# Substitutions in a minibinder against a MerR-type helix-turn-helix protein

The target is an HTH merR-type domain-containing protein from Bacillales.

Target sequence: MGDQPLTIQQAAVRTGLSVHTLRYYEKIGLMEPVARGENGHRSYHTHNLEWIELIARLRNTGMPIADMQRFADLMRQGNDGIGQRRQLLQEHEQTLLAQVKDLQDTLRVLRGKIEYYQAWEARHSKETKQNTE

Starting minibinder sequence: NPVIPLTAEEVAAILDDLERVGRQGPNEELVLKYLGQADEAGDDDLFDKIVELREKAIADDEARKAAKKAGNQ

Computed backbone of the complex, before any changes:
């Protein structure tokens, strides 16, 4: 609550986005215009960072920029946009669930190969030690 | 650290590339690439023009889709 606001450089480090991406997102309405401090520079407060972190997660998991812009527009509608915001997030949730399933399937394949190589090493390690007597 | 500005030739090449690609539809990856170059060069006019061309590409793409939906084959 007494946290110092961040510069754009600090916000970029905190969020894992580039400075030019933060400027771009502001220009295309993906976030509210960022307040300027006494020195005229952008001043990123906690609510700005929380919003940016959500946007970054949605983008990193494959949400198209246009859908993110639609989500931001619906946020500006307040309570009137709640149903449509929910629907957008539910659509992306299905995309995320599909990604999780693919990762789980890949993990199963990987575990099988690891188990095979571990068994091979155990057999050949014992045979090598017994033969070098 | 010194800012190294883009030459007039480099600026023209960026804008030409964005206009050419933008005629085929929006390309957010290319936009972000060139925004990075404009930002590193401290070229705010180019930065703003890149965003303008992105908006134009979206508007043009939407117009083409609307014309096709209206049965203009």
């Amino acid at each position: 609550m007494g946290d110092q606001p961040l510069t754009i450089q600090q916000a970029a480090v905190r969020t894992g986005l580039s400075v030019h991406t933060l400027r771009y997102y502001e220009k295309i309405g993906l976030m509210e215009p960022v307040a300027r401090g006494e020195n005229g520079h952008r001043s990123y407060h906690t609510h700005n960072l929380e919003w940016i972190e959500l946007i970054a997660r949605l983008r990193n998991t494959g949400m198209p920029i246009a859908d993110m812009q639609r989500f931001a527009d619906l946020m500006r509608q307040g309570n009137d946009g709640i149903g449509q915001r929910r629907q957008l997030l539910q659509e992306h949730e299905q995309t995320l669930l599909a990604q999780v399933k693919d990762l789980q399937d890949t993990l199963r394949v990987l575990r099988g190969k690891i188990e095979y190589y571990q068994a091979w090493e155990a057999r050949h390690s014992k045979e090598t030690k017994q033969n070098t007597e | 650290n010194p800012v190294i500005p883009l030459t007039a030739e480099e600026v023209a090449a960026i804008l030409d590339d964005l206009e050419r690609v933008g005629r085929q539809g929006p390309n957010e990856e290319l936009v972000l690439k060139y925004l990075g170059q404009a930002d590193e060069a401290g070229d705010d006019d180019l930065f703003d023009k890149i965003v303008e061309l992105r908006e134009k590409a979206i508007a043009d793409d939407e117009a083409r889709k609307a014309a096709k939906k209206a049965g203009n084959q």

All structures here are computer models, and every effect on binding is predicted from them rather than measured.

## F47M

Replacing F47, in the binder's third helix, with methionine is predicted to destabilize the complex severely. In the starting design the phenylalanine lies against H20, R23, Y24 and K27, along one face of a target helix. The mutant cannot be placed on the target with confidence, so its contacts are unknown. Methionine is also hydrophobic, but it is narrow and flexible, which suggests that this surface needs the broad, rigid shape of a ring. The starting sequence remains the working design.

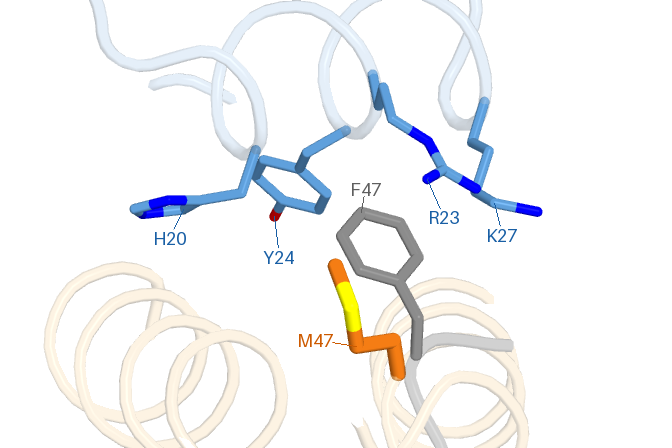
F47M with target residues H20, R23, Y24 and K27, showing the old side chain in gray, the new one in orange and the target's residues in blue. Throughout, dashed lines are the polar contacts of just the one model drawn; the text counts only contacts that most of the models share.

## F47E

Glutamate at the same position also makes a far poorer predicted binder. A negative charge might seem a good match for the target's R23 and K27, but the mutant has no reliable binding geometry. Any attraction to those residues probably fails to repay the loss of the ring and the cost of drawing a carboxylate out of water. F47 is kept.

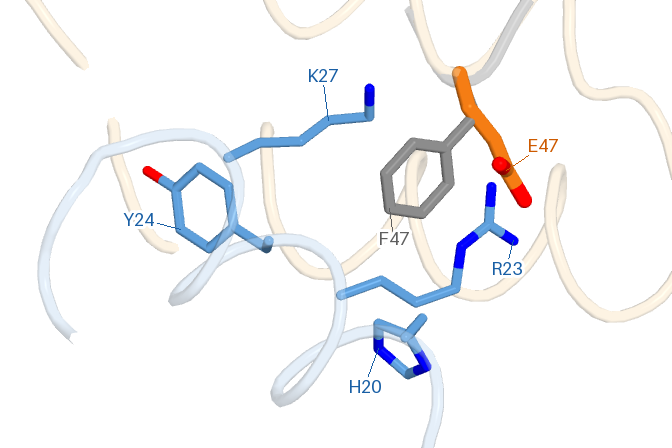
F47E, with the mutant laid onto the earlier design's pose, beside target residues H20, R23, Y24 and K27.

## D39Q

The D39Q substitution, in the binder's second helix, is predicted to stabilize the complex. The aspartate rests against target H20 and forms a salt bridge with target R23. Glutamine keeps the H20 contact and meets R23 through a hydrogen bond instead, while binder F47 loses its contact with target Y24. The longer, neutral side chain may fit more comfortably here, although the contacts do not clearly explain the gain. Q39 enters the working design.

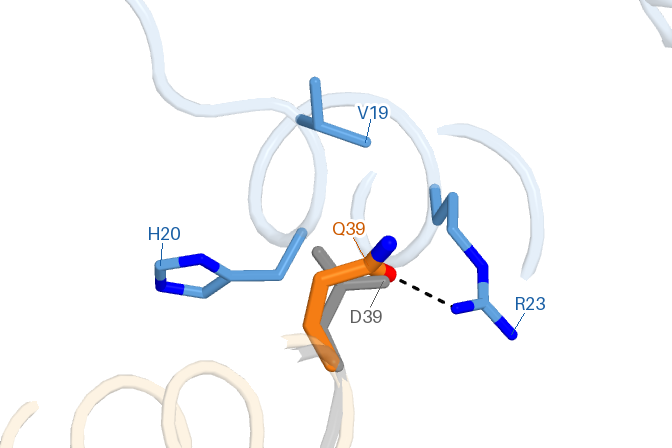
D39Q alongside V19, H20 and R23 of the target.

## G36V

With valine in place of G36, also in the second helix, the design is a much poorer predicted binder. The glycine only grazes target H20, yet the valine mutant yields no trustworthy model of the complex. Glycine has no side chain, and it may be this absence that lets the helix approach H20 closely. Valine would crowd that space, and its branching near the backbone is not well suited to a helix. The substitution is discarded.

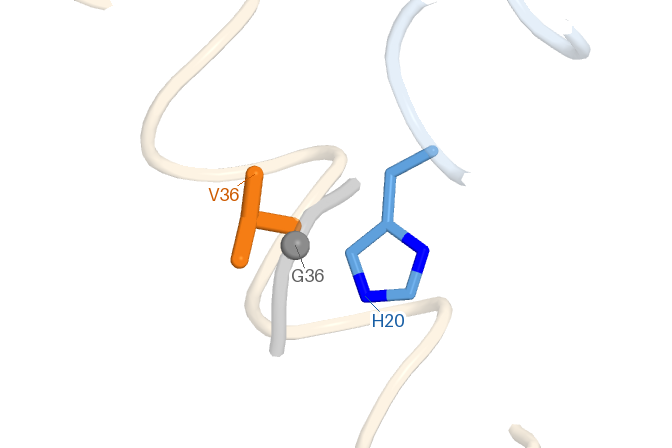
G36V next to target H20.

## G36Y

Tyrosine at position 36 is likewise predicted to destabilize the complex greatly. An aromatic ring could in principle stack with target H20 and enlarge glycine's marginal contact, but no dependable bound arrangement emerges. That both a branched and an aromatic side chain fare so badly points to a lack of room. The working design retains G36.

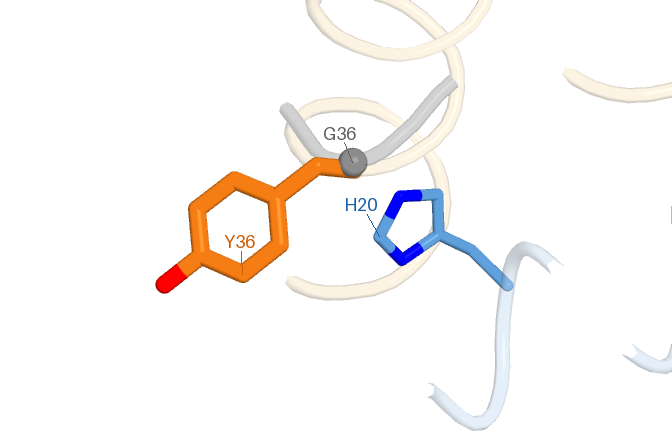
G36Y and the target's H20.

## E55L

Changing E55 to leucine in the binder's third helix gives a better predicted binder. The glutamate makes only glancing contact with target I28, whereas leucine settles against it. Isoleucine offers nothing to a charged group, so a nonpolar partner is a plausible source of the gain.

The interface also shifts elsewhere. Binder E28 gains a salt bridge to target R59, and binder I58 and E62 come into contact with target I65 and A66, respectively. Binder R54 gives up its contact with target I28 and its hydrogen bond to target Q69. The benefit may therefore owe something to this wider adjustment. L55 is carried forward along with Q39.

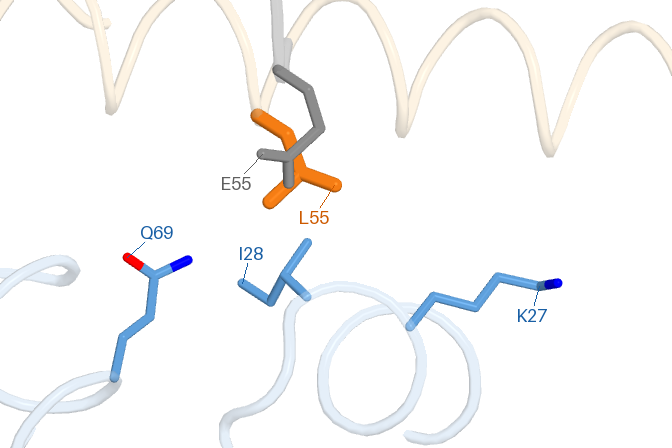
E55L with target residues K27, I28 and Q69.

## E28T

Threonine in place of E28, in the binder's second helix, is predicted to destabilize the complex. The glutamate accepts a hydrogen bond from target Y24 and pairs with the positive charge of target R59. Threonine keeps neither interaction and merely brushes R59. It is polar, but apparently too short to stand in for glutamate, and it has no charge to offer the arginine. E28 stays.

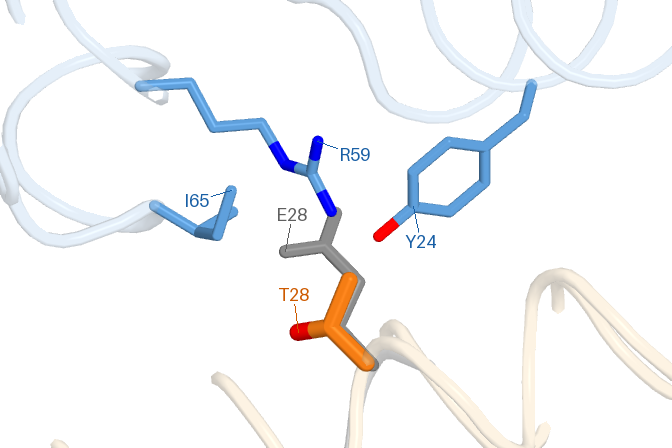
E28T near the target's Y24, R59 and I65.

## L32S

The L32S mutant, altered one turn further along the second helix, is a far poorer predicted binder. L32 forms a backbone hydrogen bond with target H20 and lays its side chain against target Y24. Serine preserves the hydrogen bond but loses the tyrosine contact. Binder V51 now touches Y24, while binder I58 and E62 part from target I65 and A66. Since the backbone bond survives, the loss probably stems from the missing nonpolar bulk and the accompanying changes along the third helix. The leucine is retained.

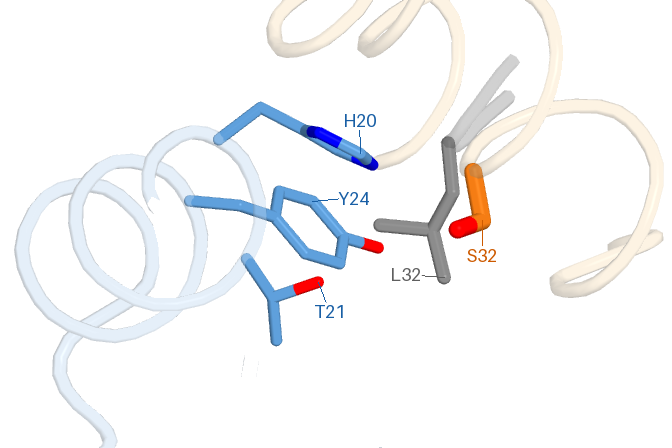
L32S with H20, T21 and Y24 of the target.

## Q24K

Exchanging the binder's Q24 for lysine leaves the predicted stability of the complex essentially unchanged. This position lies in the first helix, and neither side chain makes a persistent contact with the target. The added charge presumably faces solvent, where it has little influence on the interface. The working design keeps its glutamine.

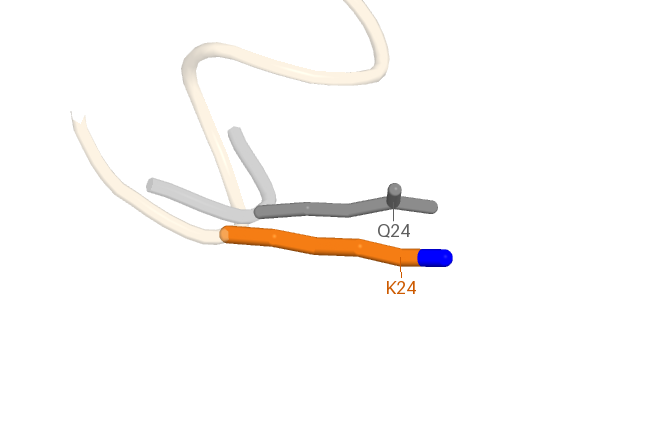
Q24K in the binder, with no target residue close enough to be drawn.

## L32H

Histidine at position 32 makes a poorer predicted binder than the working design. Like leucine, it has the backbone hydrogen bond to target H20 and the contact with target Y24, and it also touches target T21 and forms a hydrogen bond to it. The contacts alone thus do not explain the decline. One possibility is that partly burying a polar ring costs more than the new hydrogen bond returns. L32H is not adopted.

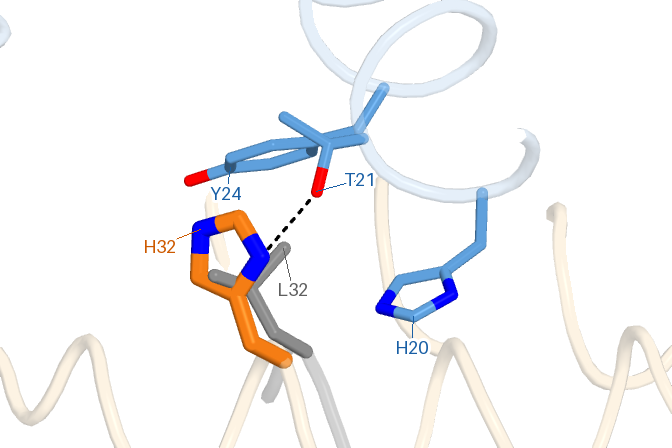
L32H beside target residues H20, T21 and Y24.

## Q39D

Returning Q39 to the original aspartate is predicted to have little effect on the complex. In the working design, glutamine lies against target H20 and R23 and forms a hydrogen bond with the arginine. Aspartate keeps the H20 contact and restores the salt bridge to R23. The earlier advantage of glutamine is not seen now that L55 is present, so that preference may depend on the rest of the interface, or may not be robust. Q39 remains in place.

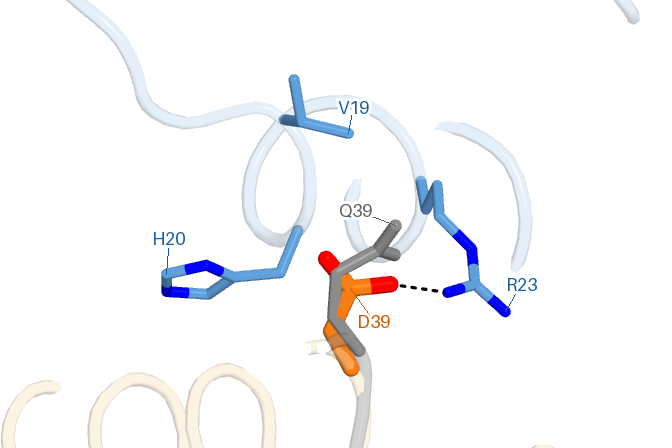
Q39D with the target's V19, H20 and R23.

## Q39E

As a predicted binder, the Q39E mutant is on a par with the working design. Glutamate has the reach of glutamine and still touches target H20, but its link to target R23 is a salt bridge in place of the neutral hydrogen bond. In this background, position 39 seems to accept either kind of polar partner for the arginine. The working design is unchanged.

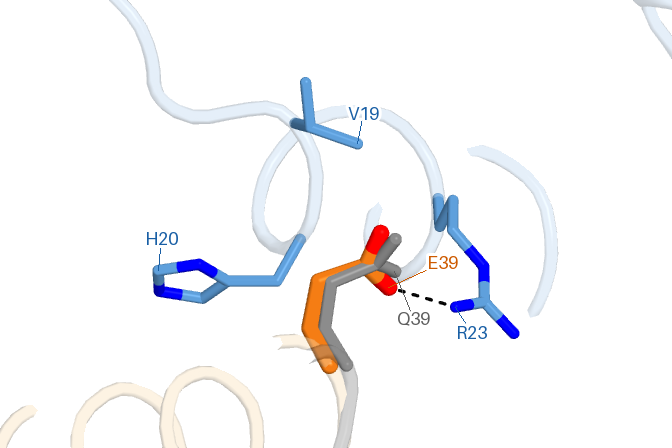
Q39E shown with target residues V19, H20 and R23.

## L35K

A large destabilization of the complex is predicted when lysine replaces L35 in the binder's second helix. The leucine nestles against target H20 and Y24, whereas the lysine mutant has no convincing placement on the target. Lysine probably brings a charge into a sheltered spot where leucine gives the two rings a nonpolar surface. The nearby positive charge of target R23 could add to the penalty. L35 is kept.

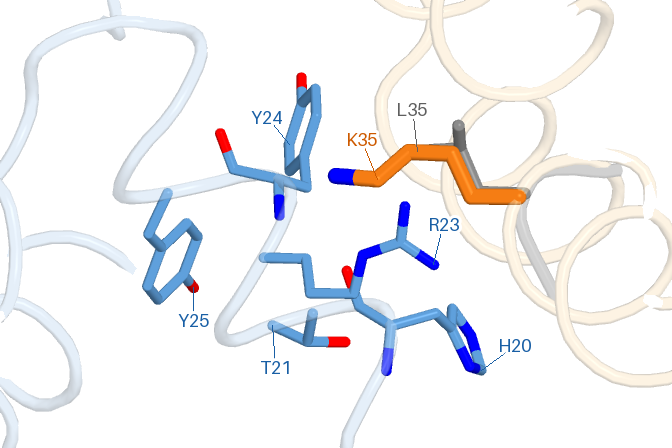
L35K, with the mutant superimposed on the earlier design's pose, among target residues H20, T21, R23, Y24 and Y25.

## L32Q

Glutamine at position 32 is predicted to destabilize the complex strongly. The modelled arrangement is too uncertain to say whether leucine's backbone bond to target H20 or its contact with target Y24 survives. Glutamine is close to leucine in size, so this result, taken with serine and histidine, suggests that the site needs nonpolar character as well as bulk. The substitution is dropped.

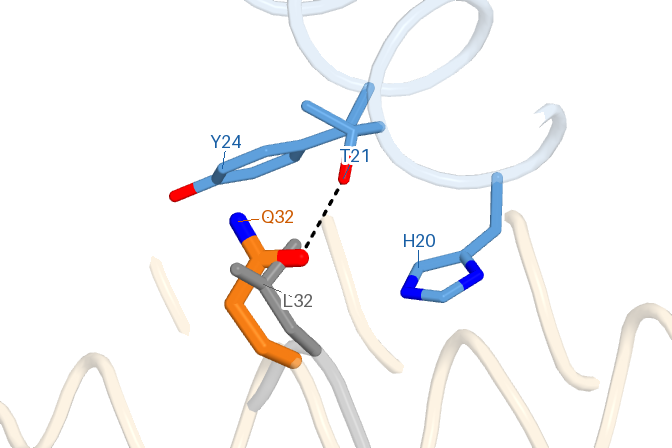
L32Q near H20, T21 and Y24 of the target.

## L32Y

The L32Y mutant is a poorer predicted binder, though the loss is smaller than with serine or glutamine. Tyrosine keeps both the backbone hydrogen bond to target H20 and the contact with target Y24, so no missing interaction accounts for the decline. Across this position, the rings of tyrosine and histidine appear to replace leucine in part, perhaps because they still cover Y24 while matching the site less well in shape or polarity. L32 again stays in the working design.

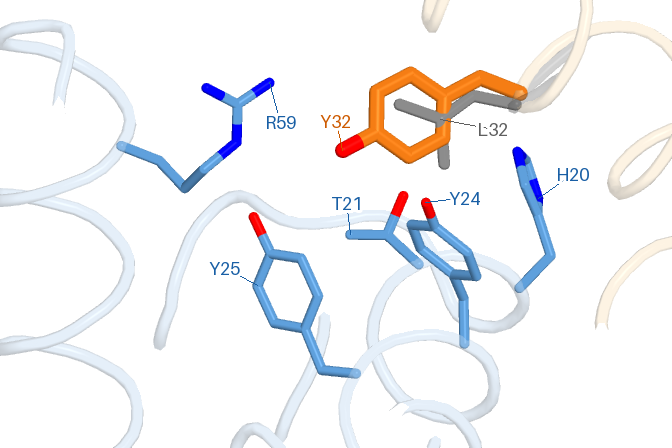
L32Y with target residues H20, T21, Y24, Y25 and R59.

## R54M

Substituting methionine for R54, in the binder's third helix, is predicted to stabilize the complex. The arginine, which lost its contacts with target I28 and Q69 when L55 was introduced, leans against target Y24 and forms a hydrogen bond to it. Methionine keeps the packing without the hydrogen bond. Elsewhere, binder L32 gains a contact with target T21, and binder I58 with target Q69. An uncharged, flexible side chain may cover the tyrosine at a lower cost in lost hydration and allow its neighbours to settle closer. M54 joins the working design.

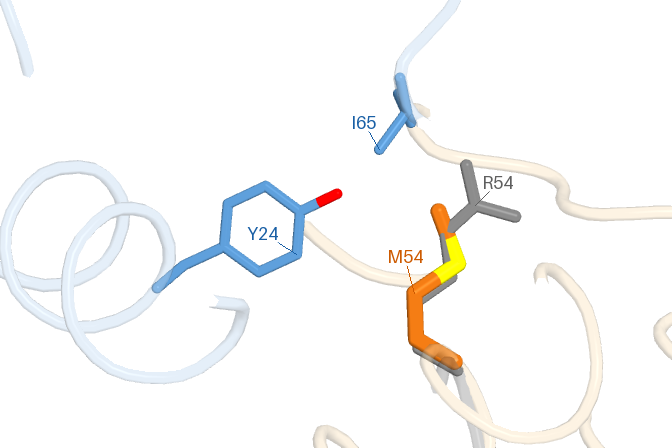
R54M beside the target's Y24 and I65.

## D39Q/R54M/E55L

The best design overall carries D39Q/R54M/E55L. It is a far better predicted binder than the starting sequence, and its interface is modelled with confidence.

Final sequence: NPVIPLTAEEVAAILDDLERVGRQGPNEELVLKYLGQAQEAGDDDLFDKIVELMLKAIADDEARKAAKKAGNQ

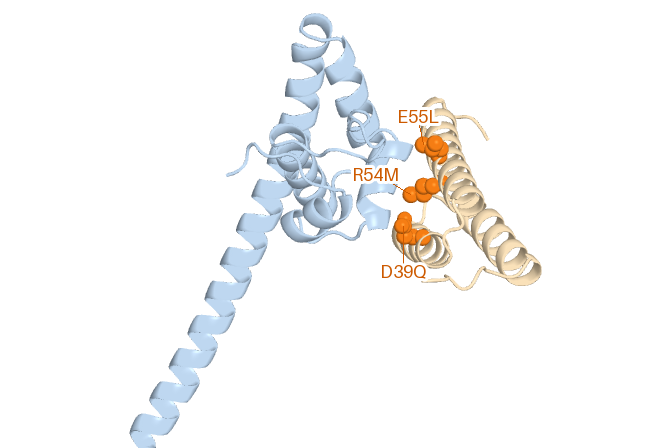
The whole final complex, with the target in pale blue, the binder in pale orange and the side chains of D39Q/R54M/E55L as orange spheres.

## What the target asks of a binder

The predictions favor a largely nonpolar surface, built from the binder's second and third helices, over the target helix bearing H20, R23, Y24, K27 and I28. In the final model, binder V31, L32, L35 and M54 gather around target Y24, the ring of binder F47 spans target H20, R23 and K27, and binder L55 covers target I28. Among the residues compared, phenylalanine is preferred at 47, leucine at 32, 35 and 55, methionine at 54 and glycine at 36.

Around this core, the models favor polar partners for the target's basic residues. Binder position 28 does better with glutamate, which reaches target Y24 and R59, while position 39 can meet target R23 with glutamine, aspartate or glutamate. Binder D44, D48 and E62 form salt bridges with target R23, K27 and R70, respectively, and binder I58 lies against target I65, A66 and Q69, although no mutant tests these binder positions.

On the same predictions, a design should avoid removing the ring at 47, adding bulk at 36, placing a positive charge at 35, using polar residues or tyrosine at 32, and trading the glutamate at 28 for a short, neutral side chain. At positions 32 and 54, a well-fitting nonpolar side chain is expected to serve binding better than one that offers an extra hydrogen bond.